User: An arginine juts from a helix of the flagellar protein FliL from Rhodospirillales, right beside a proline, and a helical minibinder is modelled against that patch.

Target, possibly a single domain: MNFYKSLAVAGGVTGTILGAVLLTGLMADQKMLLHDAELNRPQTLRIQAIPVRLGGYSLKYKRGTGDIVMLSVSVTVPGLKEKDLVCRLAPRLVSTVTNDVTIRYSDVDALRTDLTKTLPEHLRRRFNLALGGRLIQNVIVDKVEAGKLPPQSTCTDAP

Starting binder: SEEEFQFVLYQVNNIIKELKSLIEIYRERRGERGISEEERERAEFLFRKEIIKARNVQDLFRQLPEASEEELQEILREANRIQARAARPFR

In silico complex, binder last:
């Protein structure tokens, strides 16, 4: 419907000008609501290749005995604003994983056994504590792998 | 070992990234949550000081091709202290 054209054709009456202002305001409100809905759609991001050292901080820890492996995690946030913020603060989440997993598991088998059990909810709580708010809705630990450490982890969109 | 050396270097690099991100966030979001210009400037000053410390740790570590376990633990302790000072909630 050419609603704007209809108003322009009827132009020249003060009431028509007022009507056009009201219509413009209603359309601006609708665009704002649609924009807010897109901003608030849950988003998932992945932080890959987080190095962790298993069995690290025991008082009886032997020199050079802890395996170093890499974790990849996916986190869900409430919207695009939170996604941008969390990805920019991903280094803080990396440190949280590195420190917590080091203490929590003595070896790779223990870690793999708990990947889908208690570790995801534990990390969700620790991440939110580290971020100072309830920004993380869900955590999935995607994989544990060995190999050469990359120079740094990455924060990407999850498929 | 080489693996431990890379692990420590990774953690120091990670702290530097966090500090740079905090500076950027404070610059972009001043006033959004009641952060005054003075509070923003003090936070940026703090983060720049910690970045310098982290770079000094990084440079020292690169000059020690065979760090002892004691040296590695001291570097890790200093890195943790740097991170703890920067661990305030972002605002």
């Amino acid at each position: 419907m050419n609603f704007y054209k209809s108003l322009a054709v009827a132009g020249g009456v003060t009431g028509t000008i007022l009507g056009a202002v009201l219509l413009t305001g209603l359309m601006a409100d609708q665009k704002m609501l649609l924009h807010d809905a897109e901003l608030n759609r849950p988003q998932t991001l992945r932080i890959q290749a987080i190095p962790v050292r298993l069995g690290g901080y025991s008082l009886k820890y032997k020199r050079g005995t802890g395996d170093i492996v890499m974790l990849s995690v996916s986190v869900t946030v409430p919207g695009l604003k939170e996604k941008d913020l969390v990805c920019r603060l991903a280094p803080r989440l990396v440190s949280t994983v590195t420190n917590d997993v080091t203490i929590r598991y003595s070896d790779v088998d223990a870690l793999r056994t708990d990947l889908t059990k208690t570790l995801p909810e534990h990390l969700r709580r620790r991440f939110n504590l580290a971020l100072g708010g309830r920004l993380i809705q869900n955590v999935i630990v995607d994989k544990v792998e060995a190999g050469k450490l990359p120079p740094q982890s990455t924060c990407t969109d999850a498929p | 070992s080489e693996e431990e050396f890379q692990f420590v270097l990774y953690q120091v690099n990670n702290i530097i990234k966090e500090l740079k991100s905090l500076i950027e966030i404070y610059r972009e979001r001043r006033g959004e949550r009641g952060i005054s210009e003075e509070e923003r400037e003090r936070a940026e000053f703090l983060f720049r000081k910690e970045i310098i410390k982290a770079r000094n740790v990084q440079d020292l570590f690169r000059q020690l091709p065979e760090a002892s376990e004691e040296e590695l633990q001291e570097i890790l302790r200093e890195a943790n202290r740097i991170q703890a000072r920067a661990a305030r909630p972002f605002r």

How do they meet?

Model: All structures and binding outcomes here are computed, and none has been measured. The binder's first helix runs from the target's strand residues Pro51, Arg53 and Ile68 along the helix bearing that arginine, Arg92. A target loop containing Gln152 flanks it.

User: The first step is E18L/E24G. Binder Glu18 touches target Pro91 and forms a salt bridge with Arg92, while Glu24 pairs with target Arg88. Do the mutations leave binding intact?

Model: No, they severely impair predicted binding, and the variant has no reliable placement on the target. Removing acids opposite arginines is a likely cause, though glycine may also loosen the helix.

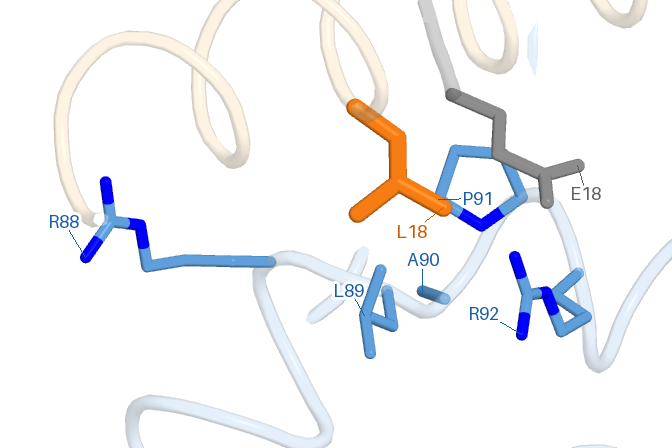
E18L is overlaid on the earlier pose near target Arg88, Pro91 and Arg92, with the old side chain gray, the new one orange and target residues blue. These views use one predicted model apiece and draw its polar contacts as dashes; the text goes by what most predictions agree on, which may be fewer bonds.

User: Binder Pro89, in the third helix, makes no lasting target contact. Does P89Q help or hurt?

Model: It helps in the prediction and becomes the working design. Gln89 makes no lasting contact either, so any benefit is probably indirect. Glutamine has the backbone NH that proline lacks, which may steady the helix's end.

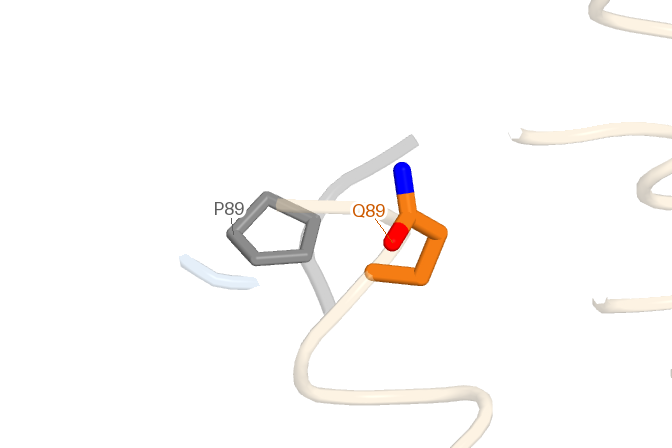
P89Q is shown in superposition, with no target residue near enough to draw.

User: Binder Gln11 rests on target Thr98, and Glu18 pairs with Arg92. Where does Q11A/E18K stand relative to the working design?

Model: Far behind in predicted binding, with no dependable pose. Lysine would set a positive charge against Arg92, a plausible penalty, but trimming Gln11 could contribute too.

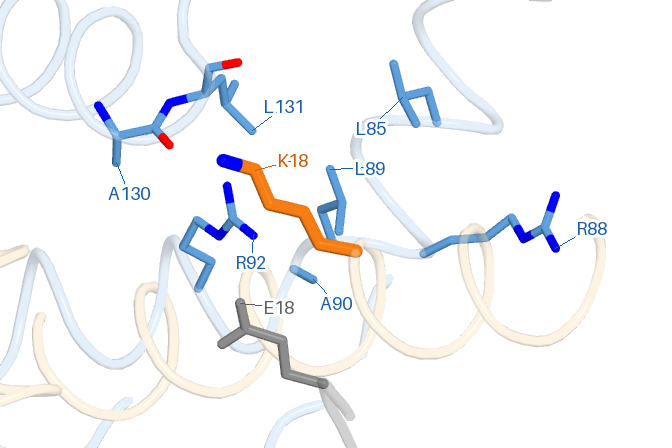
E18K is overlaid on the earlier pose near target Arg88, Leu89 and Arg92.

User: Binder Tyr10 lies against target Pro51, Val94, Pro151, Gln152 and Ser153, hydrogen bonding to that serine. Binder Lys17 touches Pro91 and hydrogen bonds to Gln152. Would ordering Y10F/K17L give me a better binder?

Model: Yes, a better one is predicted, and both mutations join the working design. Phe10 gives up the hydrogen bonds but keeps the packing, also reaching target Leu149 in this model. Leu17 lies against Pro91 and Gln152. This proline-rich surface may prefer nonpolar partners, although neither mutation can be credited alone.

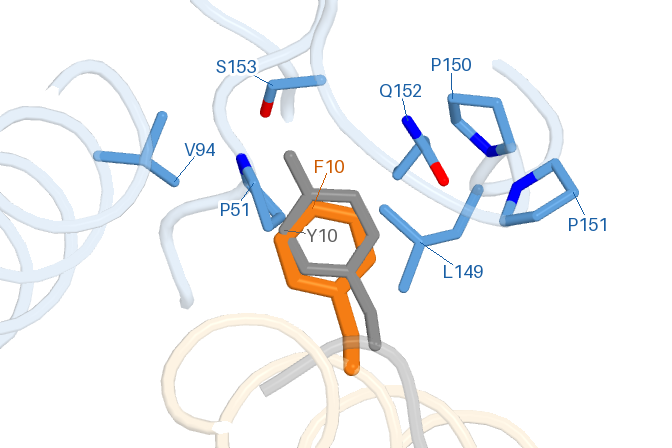
Y10F is shown among target Pro51, Val94, Leu149, Pro151, Gln152 and Ser153.

User: Binder Gln58, in the second helix, has no persistent contact with the target. Does Q58E leave binding intact?

Model: Yes, and it improves predicted binding, so the working design takes it on. Glu58 also stays clear of the target. Elsewhere, binder Glu3 gains contact with Ile68 and a few other contacts fade, but none of this clearly explains the gain.

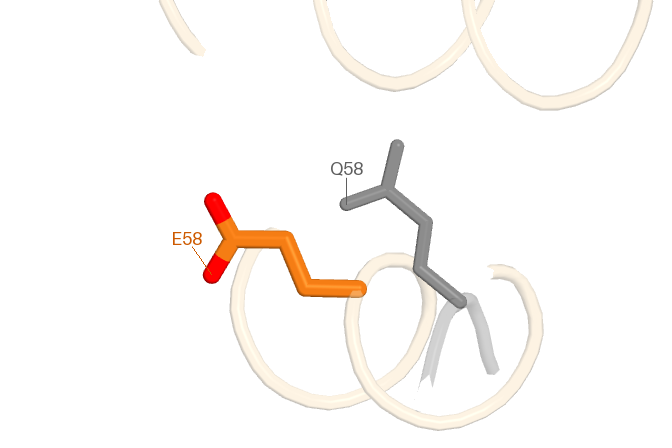
Q58E is shown in superposition, with no target residue close enough to appear.

User: Binder Glu18 now contacts just Arg92, through packing and the salt bridge. Does E18M help or hurt?

Model: It hurts predicted binding badly. Met18 touches Pro91 and Arg92, but the binder adopts a different pose. Methionine offers length without charge, which suggests that packing cannot replace the salt bridge.

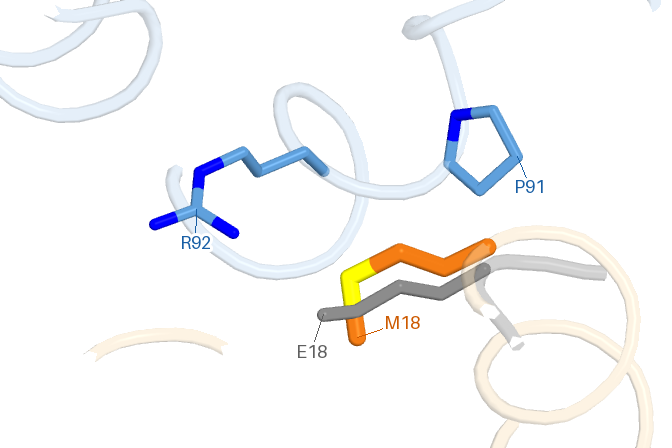
E18M is shown in superposition beside target Pro91 and Arg92.

User: E18D shortens that same partner of Arg92. Where does it stand against the working design?

Model: Far behind, by the prediction. Asp18 still forms the salt bridge, but binder Phe10 loses contact with target Val94. Charge alone appears insufficient: the shorter acid may pull the helix out of its best fit, and aspartate is also less at home in helices.

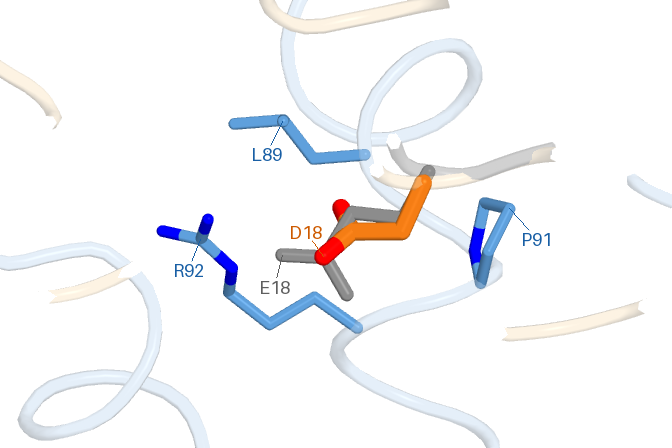
E18D is shown beside target Leu89, Pro91 and Arg92.

User: Binder Leu17 touches Pro91 and Gln152, and binder Ile25 touches target Leu89. Would ordering L17E/I25K give me a better binder?

Model: No, a much worse one is expected. Glu17 keeps Pro91 but loses Gln152, while Lys25 lies against target Leu85 and Leu89. Both put charges on nonpolar surface, so either could be costly.

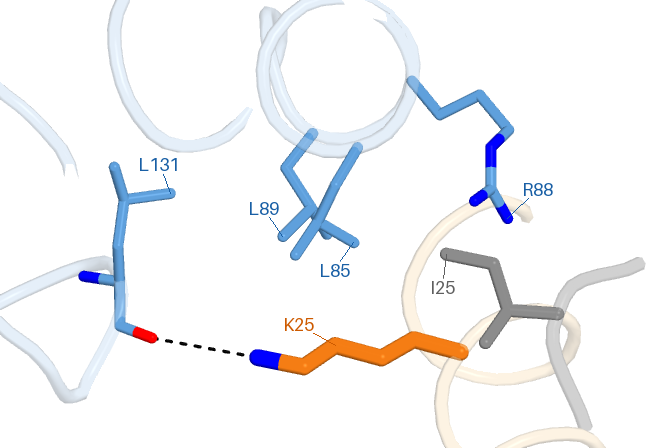
I25K is shown among target Leu85, Arg88, Leu89 and Leu131.

User: Does E18R, another replacement for the glutamate paired with Arg92, leave binding intact?

Model: No, predicted binding suffers greatly, and no trustworthy pose emerges. With only this position changed, the likely explanation is that an attraction to Arg92 has become a repulsion.

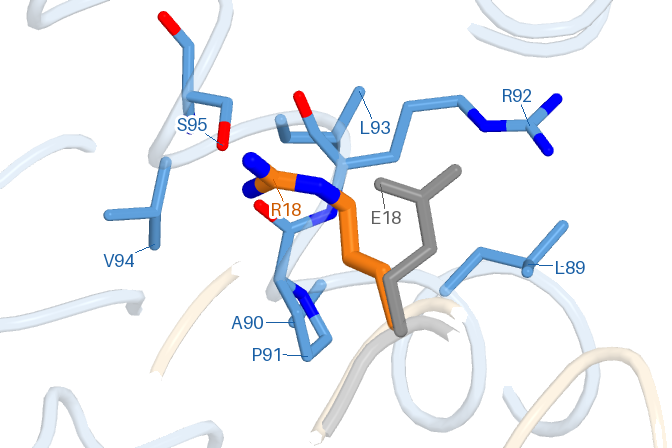
E18R is overlaid on the earlier pose near target Pro91, Arg92 and Ser95.

User: Binder Leu17 spans Pro91 and Gln152, and Phe90, in the binder's tail, rests on target Leu89. Does L17Q/F90M help or hurt?

Model: It hurts considerably in the model, and the binder shifts. Gln17 retains only Pro91, while Met90 leaves Leu89 and just grazes Arg92. Lost nonpolar packing at either position could be responsible.

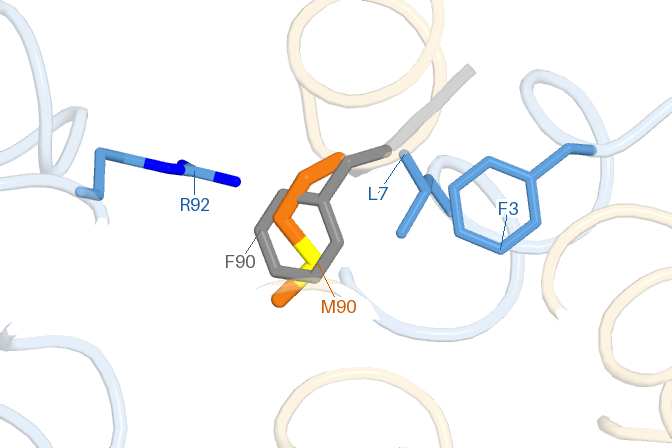
F90M is shown in superposition with target Phe3, Leu7 and Arg92.

User: L17A/L22F changes that same leucine along with binder Leu22, which touches target Leu89. Where does this variant stand?

Model: Behind the working design in predicted binding. Phe22 keeps Leu89 and adds Arg92, but Ala17 no longer reaches Gln152. The smaller residue may leave a gap, or the new ring may crowd the arginine.

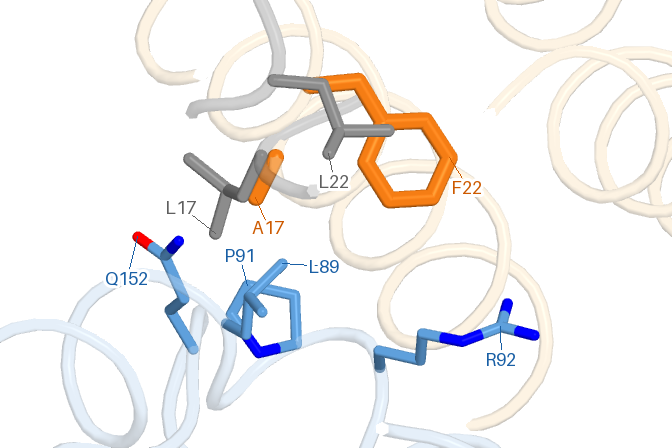
L17A/L22F is shown with target Leu89, Pro91, Arg92 and Gln152.

User: Binder Phe7 nestles among target Pro51, Arg53, Ile68 and Thr98. Would ordering F7W give me a better binder?

Model: No, the prediction is for a far worse binder. Trp7 holds on to Arg53, Ile68 and Thr98 but loses Pro51. Its larger ring probably cannot seat itself as phenylalanine does.

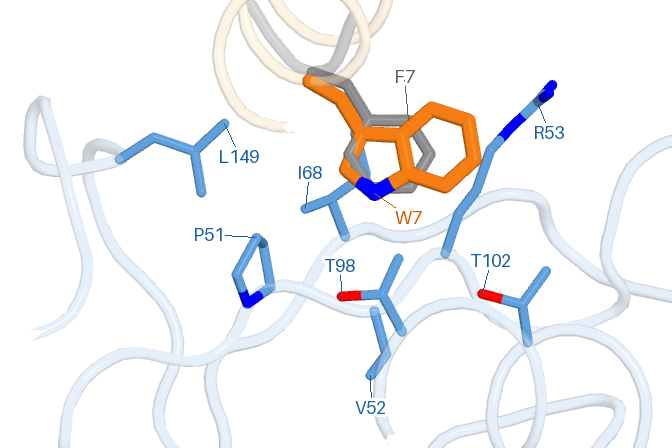
F7W is shown among target Pro51, Arg53, Ile68 and Thr98.

User: L17Q/E18D changes the binder's neighbouring contacts with Pro91, Gln152 and Arg92. Does it leave binding intact?

Model: No, computed binding falls sharply. Asp18 keeps the salt bridge and touches Pro91, while Gln17 again misses Gln152. E18D alone already carries a large penalty, so this says little about glutamine.

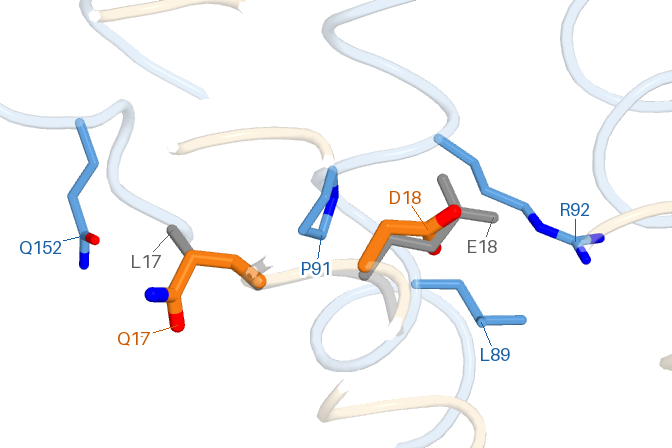
L17Q/E18D is shown with target Leu89, Pro91, Arg92 and Gln152.

User: Binder Phe10 sits between Pro51, Val94 and the Gln152 loop, with Leu17 further along against Pro91 and Gln152. Does F10Y/L17P help or hurt?

Model: It hurts predicted binding greatly. Tyr10 regains its hydrogen bonds to Ser153, but Pro17 touches only Pro91, the pose moves, and binder Phe90 leaves target Leu89. A proline in mid-helix disrupts backbone hydrogen bonding, making it the likelier cause, though the pair cannot prove that.

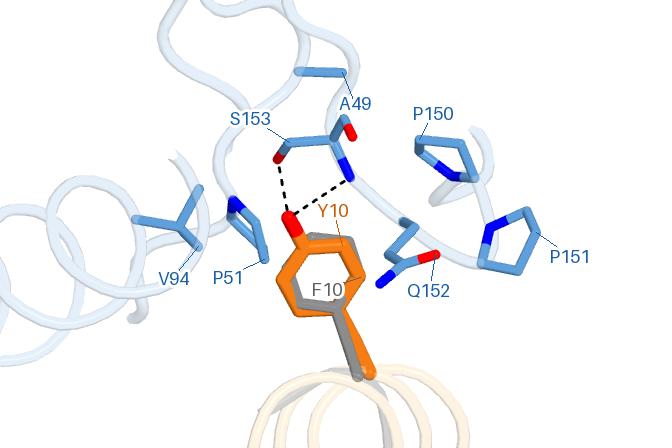
F10Y is shown among target Pro51, Val94, Pro151, Gln152 and Ser153.

User: Binder Asn14 touches Pro91 and Val94, and hydrogen bonds to the Pro91 backbone and to Ser95. Binder Ala87 only brushes Arg92. Where does N14Q/A87Q stand?

Model: Far behind the working design, as modelled. Gln14 keeps only its Val94 contact, Gln87 presses against Arg92, and binder Phe10 loses Ser153. Glutamine may be too long for asparagine's hydrogen bonds, although Gln87 could also interfere.

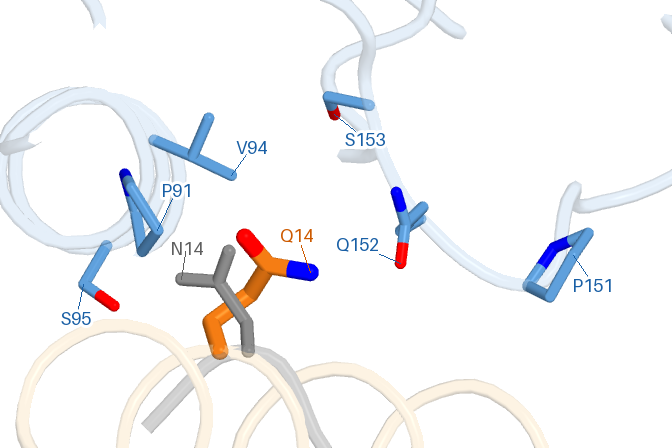
N14Q is shown with target Pro91, Val94 and Ser95.

User: Binder Glu18 pairs with Arg92, and Phe90 covers target Leu89. Would ordering E18D/F90L give me a better binder?

Model: No, a much poorer one is predicted. Asp18 keeps the salt bridge, but Phe10 loses Val94, as with E18D alone. Leu90 leaves Leu89 and scarcely reaches Arg92. The aspartate could account for the decline, so the cost of F90L is unclear.

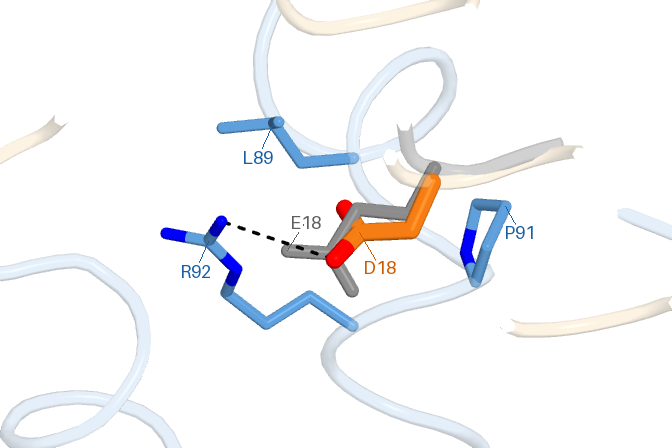
E18D is shown next to target Leu89, Pro91 and Arg92.

User: Which design comes out best, and what does this target want?

Model: The working design carrying Y10F/K17L/Q58E/P89Q is best. It is predicted to bind far better than the starting binder, with a confidently modelled interface.

Final binder: SEEEFQFVLFQVNNIILELKSLIEIYRERRGERGISEEERERAEFLFRKEIIKARNVEDLFRQLPEASEEELQEILREANRIQARAARQFR

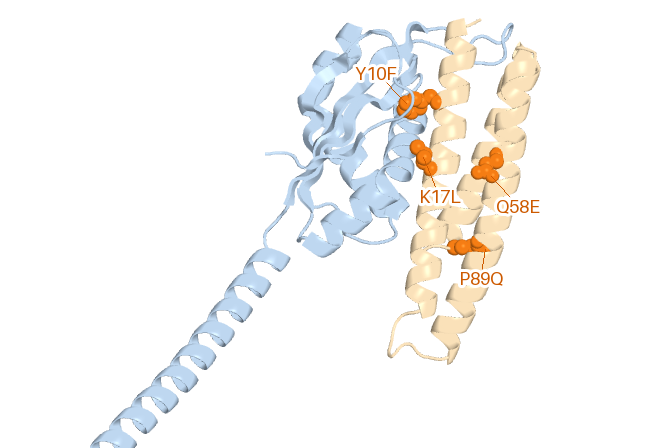
The final complex shows the target in pale blue, the binder in pale orange, and side chains that differ from the start as orange spheres.

The predictions favor an unbroken first helix with glutamate at binder position 18, facing target Arg92. Both charge and length seem to matter there, since methionine, arginine and aspartate each fare far worse. They also favor phenylalanine over tryptophan at position 7, against target Pro51 and Ile68.

With less certainty, because these mutations come in pairs, they favor Phe10 and Leu17 against the target's prolines and Gln152 loop, and Asn14 for hydrogen bonds to Pro91 and Ser95. The same caution applies to keeping binder Leu22, Ile25 and Phe90 around target Leu89.

At the edges, the final model pairs binder Glu4 with target Arg53 and Arg63, and binder Glu28 with target Arg88, though neither acid is varied. Away from the interface, Glu58 and Gln89 are favored. The predictions argue against positive charge opposite Arg92 and extra bulk at position 7, and more tentatively against charges on the nonpolar patches or proline within the binding helix.